Side-chain replacements in a minibinder against a DUF1805 domain-containing protein

The target is a DUF1805 domain-containing protein from Bacteroidota, and the chain studied may be one domain of it.

Target sequence: MELKKSTIMEEKLETIKLNNYTFTALTLPTENTIMLLIKGSRLIVSCGYFSIATATKLGDAMALVRGVNSIDDVLNAKILELSPEAKKLGIKLGQRAEDALIYSETIVK

Starting sequence of the 77-residue minibinder: SFPEEQRRIARQLKEADSPEEFEAGMAAQKRFVAKYGSLKDPARVIIVVLEHAADYDENPERRRAFRELLDEVKASQ

Co-folded model of the target and the binder:
């Protein structure tokens, strides 16, 4: 009998560092998937469980990736969707999420 | 600090409205590269910033200048 990957995954909210910048990373398993999100001071990168439409309505800068099962997967994934505020920051479709997160921290509000 | 200094330089370059202002911003970026470009973590950030500017700046002359500096930074790695 094989346990579902999401049911044995430890949920955690952790601080990660990327090249002198600090981010909050969420790993939160559900019954059938893993909710994954990385939040910086400017940009949120998330899996498809979270809504670009909601981020758009709220005015949040958000980028979406798919096919991810860990925070490392998110960092290596290519951005598939962007909210308008993420586009205003200069984040681009197809950009690697780690690079987008680092880049977003180089921008003054 | 390194992160704050890079943010200031990025703003200076973004807000540059003349060739003279741009050259001042590039001079600042070059000094920053000289100060931090041999350190692994700061060099990674410098490369991310320069690649983005070299690919996406609206001005082709600015893109070329960023590309030239990017190539120098990568060659010193």
């Amino acid at each position: 009998m094989e346990l579902k990957k999401s049911t044995i995954m430890e949920e955690k909210l952790e601080t990660i560092k990327l090249n002198n910048y600090t981010f909050t990373a969420l790993t939160l398993p559900t019954e059938n998937t893993i909710m994954l999100l990385i939040k910086g001071s400017r940009l949120i990168v998330s899996c498809g469980y979270f809504s670009i439409a909601t981020a758009t309505k709220l005015g949040d800068a958000m980028a979406l990736v798919r096919g991810v099962n860990s925070i490392d997967d998110v960092l290596n994934a290519k951005i598939l969707e962007l909210s308008p505020e993420a586009k205003k920051l200069g984040i681009k479709l197809g950009q690697r999420a780690e690079d987008a997160l680092i880049y977003s921290e180089t921008i003054v509000k | 600090s390194f992160p704050e200094e890079q943010r200031r330089i990025a703003r200076q370059l973004k807000e540059a409205d003349s060739p003279e202002e741009f050259e001042a911003g590039m001079a600042a970026q070059k000094r920053f590269v000289a100060k931090y470009g041999s350190l692994k973590d700061p060099a990674r950030v410098i490369i991310v910033v320069l690649e983005h500017a070299a690919d996406y700046d609206e001005n082709p002359e600015r893109r070329r200048a960023f590309r030239e500096l990017l190539d120098e930074v990568k060659a010193s790695q």

The site brings together two stretches of the target, Asn19 to Tyr21 and a C-terminal region of helices and loops. The latter offers acidic groups at Asp99 and Glu105, and packing surfaces at Ile102, Tyr103, Thr106 and Val108. The starting binder meets the site with its first and third helices.

All structures and binding outcomes here are computed predictions, without experimental support. Each round makes replacements in the binder and compares the result with the parent sequence, the best design up to that point.

1. Leucine in place of Val45 ranks worse than the parent sequence. This valine, in the third helix, rests against target Asn19, Tyr21 and Ile102, whereas the variant has no reliable binding pose. Leucine is also hydrophobic but reaches farther, so the space may favor the shorter side chain.

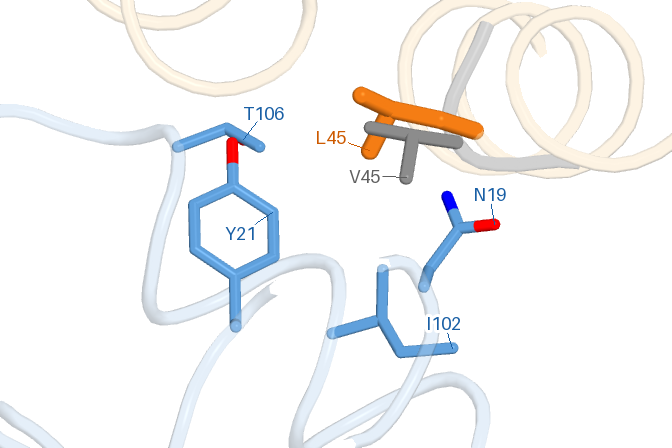
Leucine (orange) in place of binder Val45 (gray), with target Asn19, Tyr21, Ile102 and Thr106 in blue. Throughout, dashed lines are the polar contacts of just the one model drawn; the discussion ignores those that don't recur across predictions.

2. Tyrosine in place of Arg7 is predicted to destabilize the complex. From the first helix, arginine forms a salt bridge with target Glu105, hydrogen-bonds to its backbone and lies against target Thr106. The variant cannot be placed with confidence, perhaps because a rigid, neutral ring cannot reproduce the polar interactions of a long, flexible arginine.

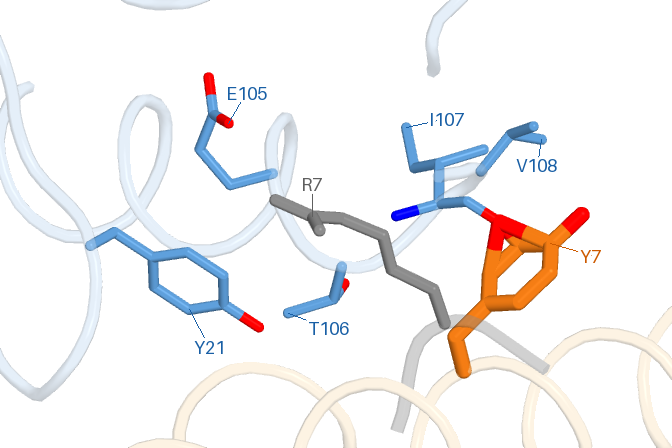
Tyrosine in place of binder Arg7, with target Tyr21 and Glu105 to Val108.

3. With histidine in place of Arg44, the design is inferior by the score. This third-helix arginine touches target Asn19 and pairs with target Asp99, despite the nearby positive charge of target Arg96. Histidine is shorter and mostly uncharged, so it probably forfeits the salt bridge, although its pose is too uncertain to show this.

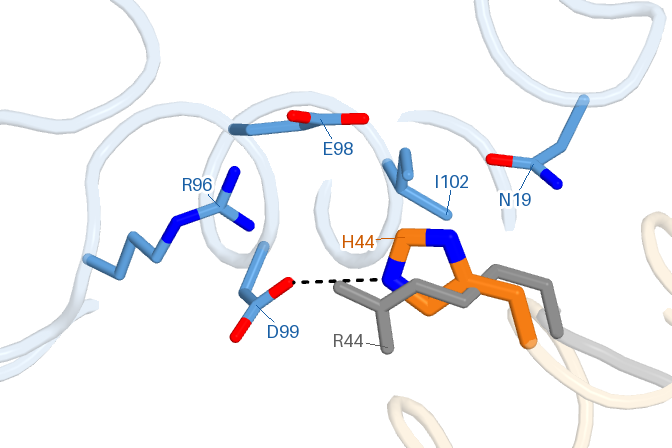
Histidine in place of binder Arg44, with target Asn19, Arg96, Glu98 and Asp99.

4. Tyrosine in place of Phe2, together with proline in place of Asp41, is predicted to bind worse. In the parent, Phe2 leans on target Asn20, and Asp41 hydrogen-bonds to target Asn19 through both backbone and side chain. No dependable pose emerges for the variant. Proline lacks a backbone amide hydrogen and a polar side chain, a plausible cost, but either replacement could be responsible.

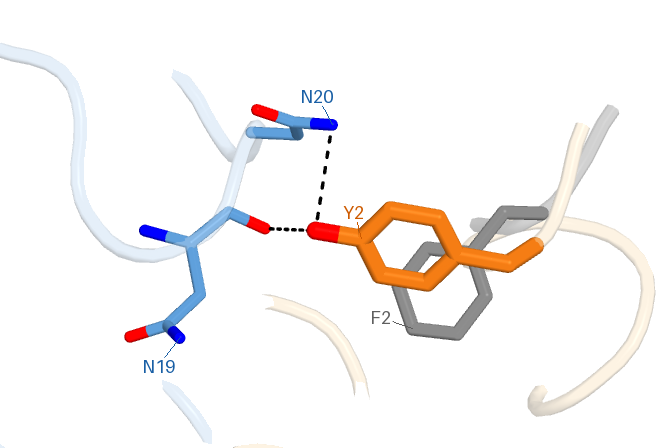
Tyrosine in place of binder Phe2, with target Asn19 and Asn20.

5. Tyrosine in place of His52 ranks worse. The histidine, in the third helix, sits against target Gly90 and Tyr103 and hydrogen-bonds to the glycine backbone. The variant's position on the target is unresolved; its larger ring may hold the polar group too far out to make the same bond.

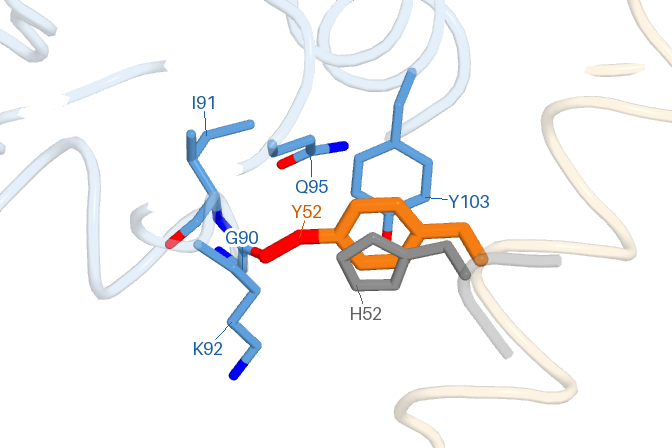
Tyrosine in place of binder His52, with target Gly90, Lys92, Gln95 and Tyr103.

6. Glutamine in place of Arg7 and isoleucine in place of Tyr56 are jointly predicted to destabilize the complex. Glutamine removes the charge that pairs with target Glu105, and isoleucine removes the third-helix ring that lies against target Lys92. Both losses could matter, but they come together and leave no trustworthy model of the new contacts.

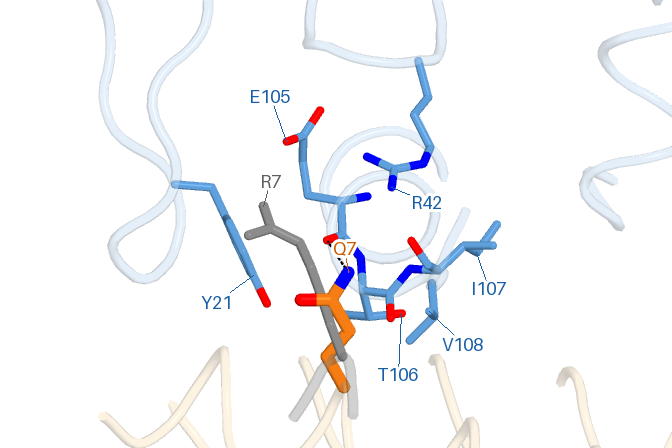
Glutamine in place of binder Arg7, with target Arg42 and Glu105 to Val108.

7. The design with isoleucine in place of Phe2 and valine in place of Pro3 is inferior by the score. The original pair, at the start of the first helix, meets target Asn20 and Tyr21 respectively. The variant finds no convincing pose although both side chains remain nonpolar, which suggests that shape matters at one or both positions.

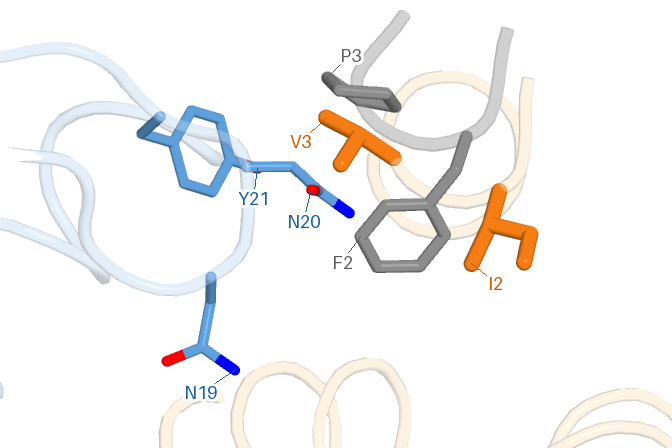
Isoleucine in place of binder Phe2 and valine in place of Pro3, with target Asn19 to Tyr21.

8. Leucine in place of Arg44, combined with isoleucine in place of Val49, is predicted to bind worse. Leucine cannot keep the salt bridge to target Asp99, and isoleucine adds bulk where valine already touches target Thr106. Lost charge pairing and crowding are both possible causes, and the uncertain pose does not distinguish them.

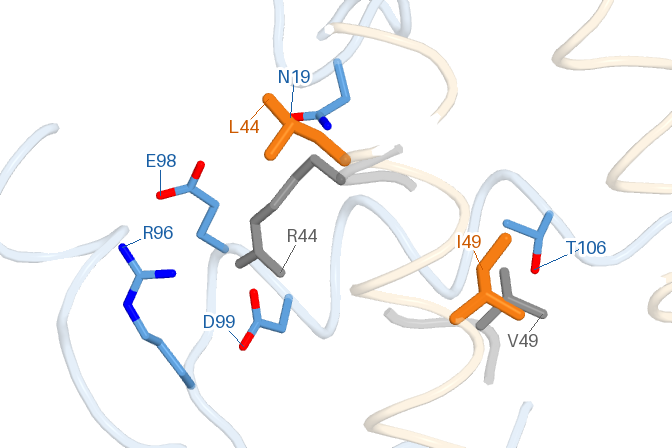
Leucine in place of binder Arg44 and isoleucine in place of Val49, with target Asn19, Asp99 and Thr106.

9. Valine in place of Arg7 ranks worse. No binding arrangement is predicted reliably, but a short hydrocarbon side chain can supply neither the salt bridge nor the hydrogen bond to target Glu105. Its branched shape is also less suited to a helix.

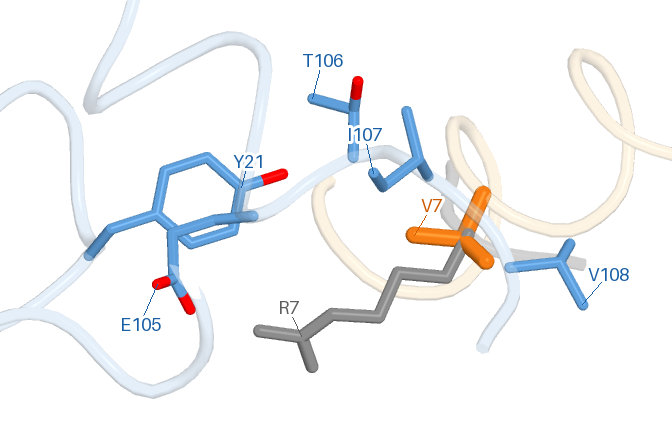
Valine in place of binder Arg7, with target Tyr21 and Glu105 to Val108.

10. Glutamate in place of Arg7, with lysine in place of Arg8, is predicted to destabilize the complex. Binder Arg8 has no persistent target contact, and lysine preserves its charge. Glutamate would put a negative charge near target Glu105, making repulsion a reasonable inference, though the pose is doubtful and neither replacement is tested alone.

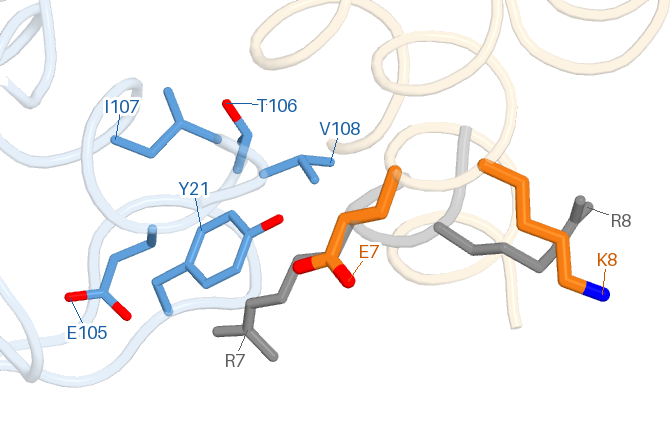
Glutamate in place of binder Arg7 and lysine in place of Arg8, with target Glu105 to Val108.

11. Threonine in place of Ala10 and glutamine in place of Arg11 together rank far better. In the first helix, alanine only grazes target Thr106, whereas threonine packs against it, and glutamine retains the contact with target Val108. Binder Arg7 now also reaches that valine, while target Asn19 loses its contact with binder Val45 and its hydrogen bond to the backbone of binder Asp41. A closer fit along the target's C-terminal end may explain the gain, but neither replacement can be credited alone. Both enter the parent sequence.

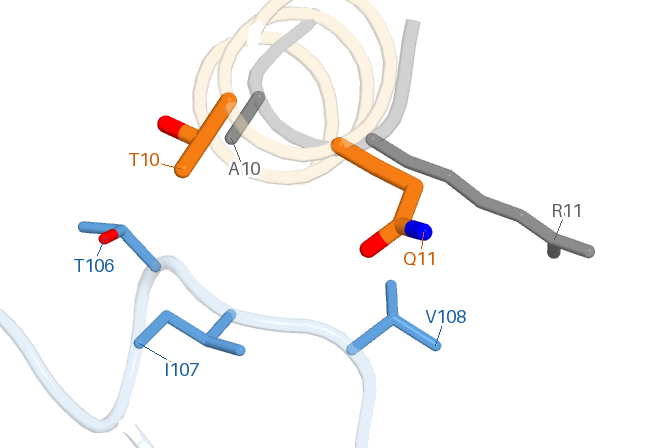
Threonine in place of binder Ala10 and glutamine in place of Arg11, with target Thr106 to Val108.

12. Valine in place of Arg44 is predicted to bind far worse than the new parent. There the arginine forms salt bridges with target Glu98 and Asp99; valine keeps only the packing against target Asn19. Pairing with this acidic patch apparently outweighs any repulsion from target Arg96, consistent with the histidine and leucine variants.

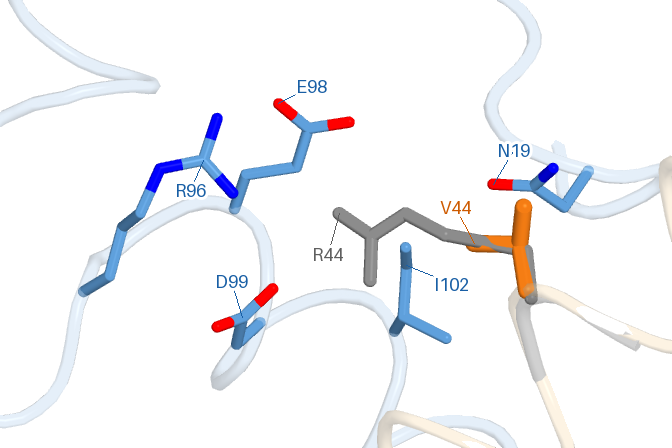
Valine in place of binder Arg44, with target Asn19, Arg96, Glu98 and Asp99.

13. With threonine in place of Asp41, the design is far inferior by the score. Packing against target Asn19 persists, but the side-chain hydrogen bond gives way to a backbone one, and binder Val45 regains its contact with that asparagine. The carboxylate may be the better partner for the target's amide, although this modest exchange hardly accounts for so large a decline.

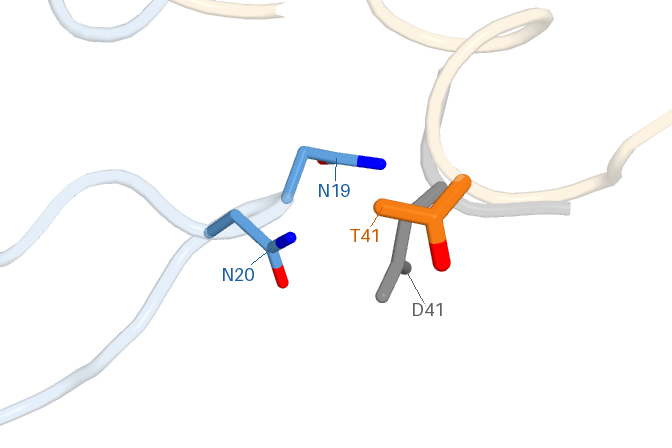
Threonine in place of binder Asp41, with target Asn19 and Asn20.

14. Valine in place of Ile9 is predicted to stabilize the complex and is carried forward. Neither side chain makes lasting contact with the target from this first-helix position. Elsewhere, binder Val45 gains contacts with target Asn19 and Ile102 relative to the parent, so the smaller residue may act indirectly, by changing how the binder's helices settle.

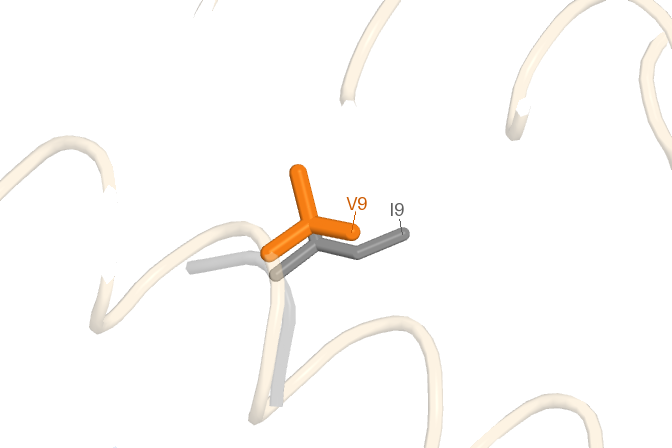
Valine in place of binder Ile9, with no target residue near enough to draw.

15. Asparagine in place of Arg7 ranks far worse. It still touches target Thr106 and Val108 but loses the hydrogen bond to the backbone of target Glu105. The current parent shows no salt bridge at this position, which suggests that arginine's reach as a hydrogen-bond donor matters in itself. That reading fits the earlier replacements here as well.

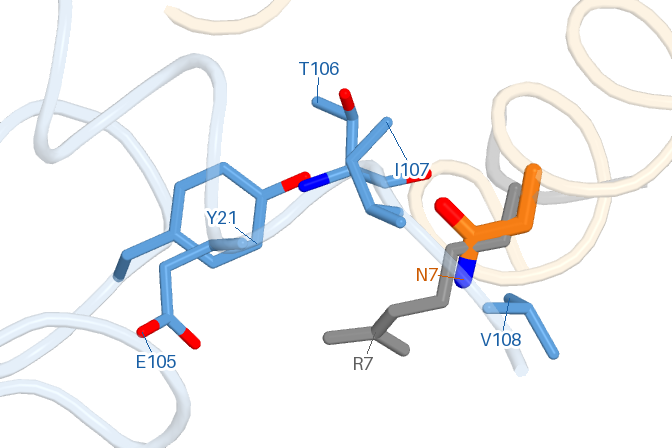
Asparagine in place of binder Arg7, with target Tyr21 and Glu105 to Val108.

16. Aspartate in place of Gln6 is predicted to bind worse. This first-helix position keeps its contact with target Thr106 and adds a hydrogen bond to target Tyr21, so the contacts do not explain the result. The cost of partly burying a charge, or aspartate's weaker preference for helices, may exceed the value of the new bond.

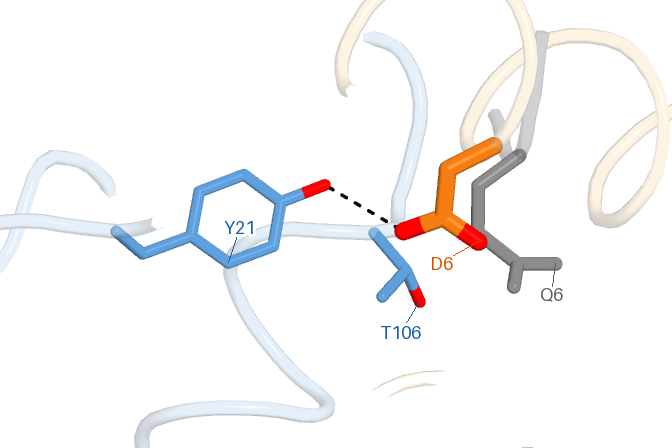
Aspartate in place of binder Gln6, with target Tyr21 and Thr106.

17. Glycine in place of Ala53 is superior by the score and joins the parent sequence. This third-helix position has no consistent target contact before or after. Binder Lys14, however, now meets target Ile107, while binder Val45 leaves target Asn19. Glycine usually weakens a helix, but removing the methyl group may here permit a small, favorable repositioning.

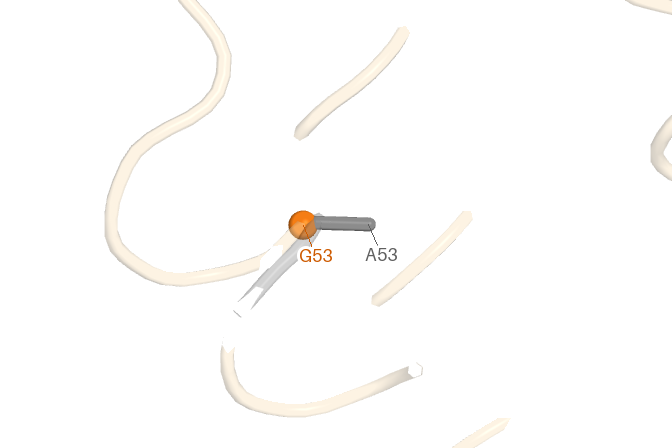
Glycine in place of binder Ala53, with no target residue near enough to draw.

18. Alanine in place of Ser76 ranks about the same, and the parent keeps its serine. The position lies in the fourth helix, where neither residue engages the target steadily, so the hydroxyl group seems to matter little to the interface.

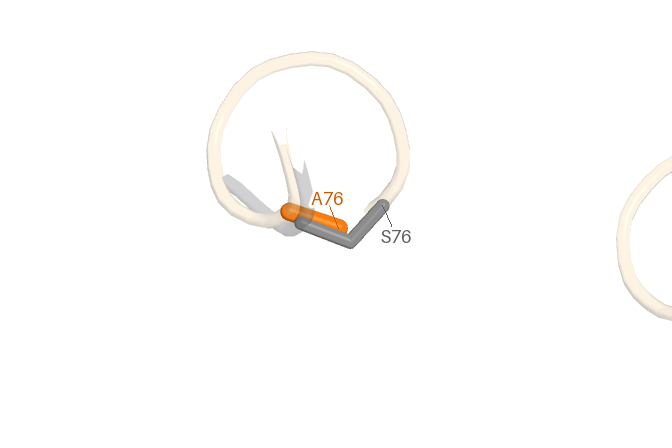
Alanine in place of binder Ser76, with no target residue near enough to draw.

19. Valine in place of Pro3, together with aspartate in place of Asn59, is predicted to destabilize the complex greatly. Valine rests on target Tyr21 as proline does, and binder position 59, in a loop, has no regular target contact in either form. The contacts leave the decline unexplained. The earlier design with Val3 also ranks worse, but neither round isolates that replacement.

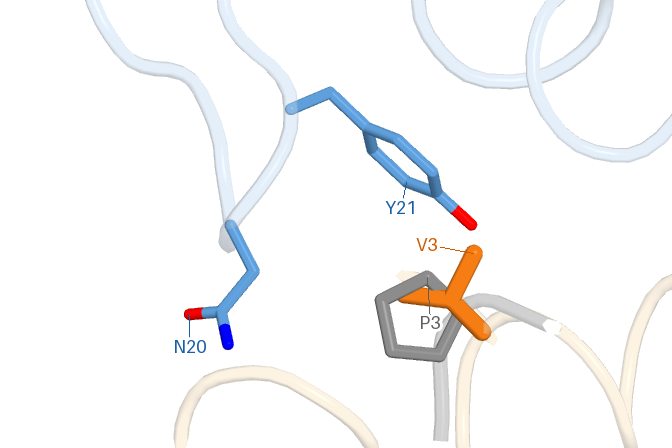
Valine in place of binder Pro3, with target Asn20 and Tyr21.

The best design overall is the one from round 17, which differs from the start in carrying Val9, Thr10, Gln11 and Gly53. It ranks far better than the starting binder, and its interface is predicted with confidence.

Final sequence: SFPEEQRRVTQQLKEADSPEEFEAGMAAQKRFVAKYGSLKDPARVIIVVLEHGADYDENPERRRAFRELLDEVKASQ

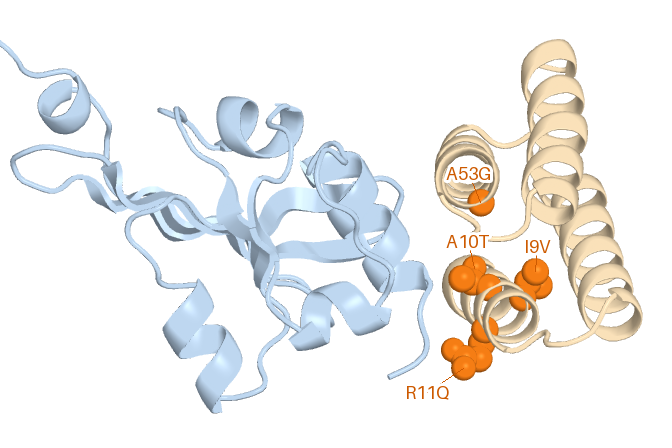
The final complex, with the target pale blue, the binder pale orange and the side chains that differ from the start as orange spheres.

Against this target, the predictions favor a first helix that follows target Glu105 to Val108 closely. Binder position 7 is best served by arginine, a long donor that reaches the backbone of target Glu105 while lying along the next residues. Threonine at 10 and glutamine at 11 are favored as a pair against target Thr106 and Val108. In the final model, binder Lys14 extends this face to target Ile107 and the backbone of target Lys88.

On the binder's third helix, the predictions favor aspartate at 41 for target Asn19, arginine at 44 for the acidic patch around target Asp99, a compact valine at 45 against target Tyr21 and Ile102, and histidine at 52 for the backbone of target Gly90. Binder Val48 and Val49 supply further nonpolar packing, with Phe2, Pro3 and Tyr56 at the ends of the interface. The case for keeping these five is less direct, since Val48 is never varied and the others change only in pairs.

The predictions disfavor shortening or neutralizing binder Arg7 and Arg44, enlarging Val45 or His52, and introducing threonine at 41 or aspartate at 6. They favor preserving the polar anchors while adjusting the fit around them, including through smaller residues at binder positions 9 and 53, which make no steady contact with the target.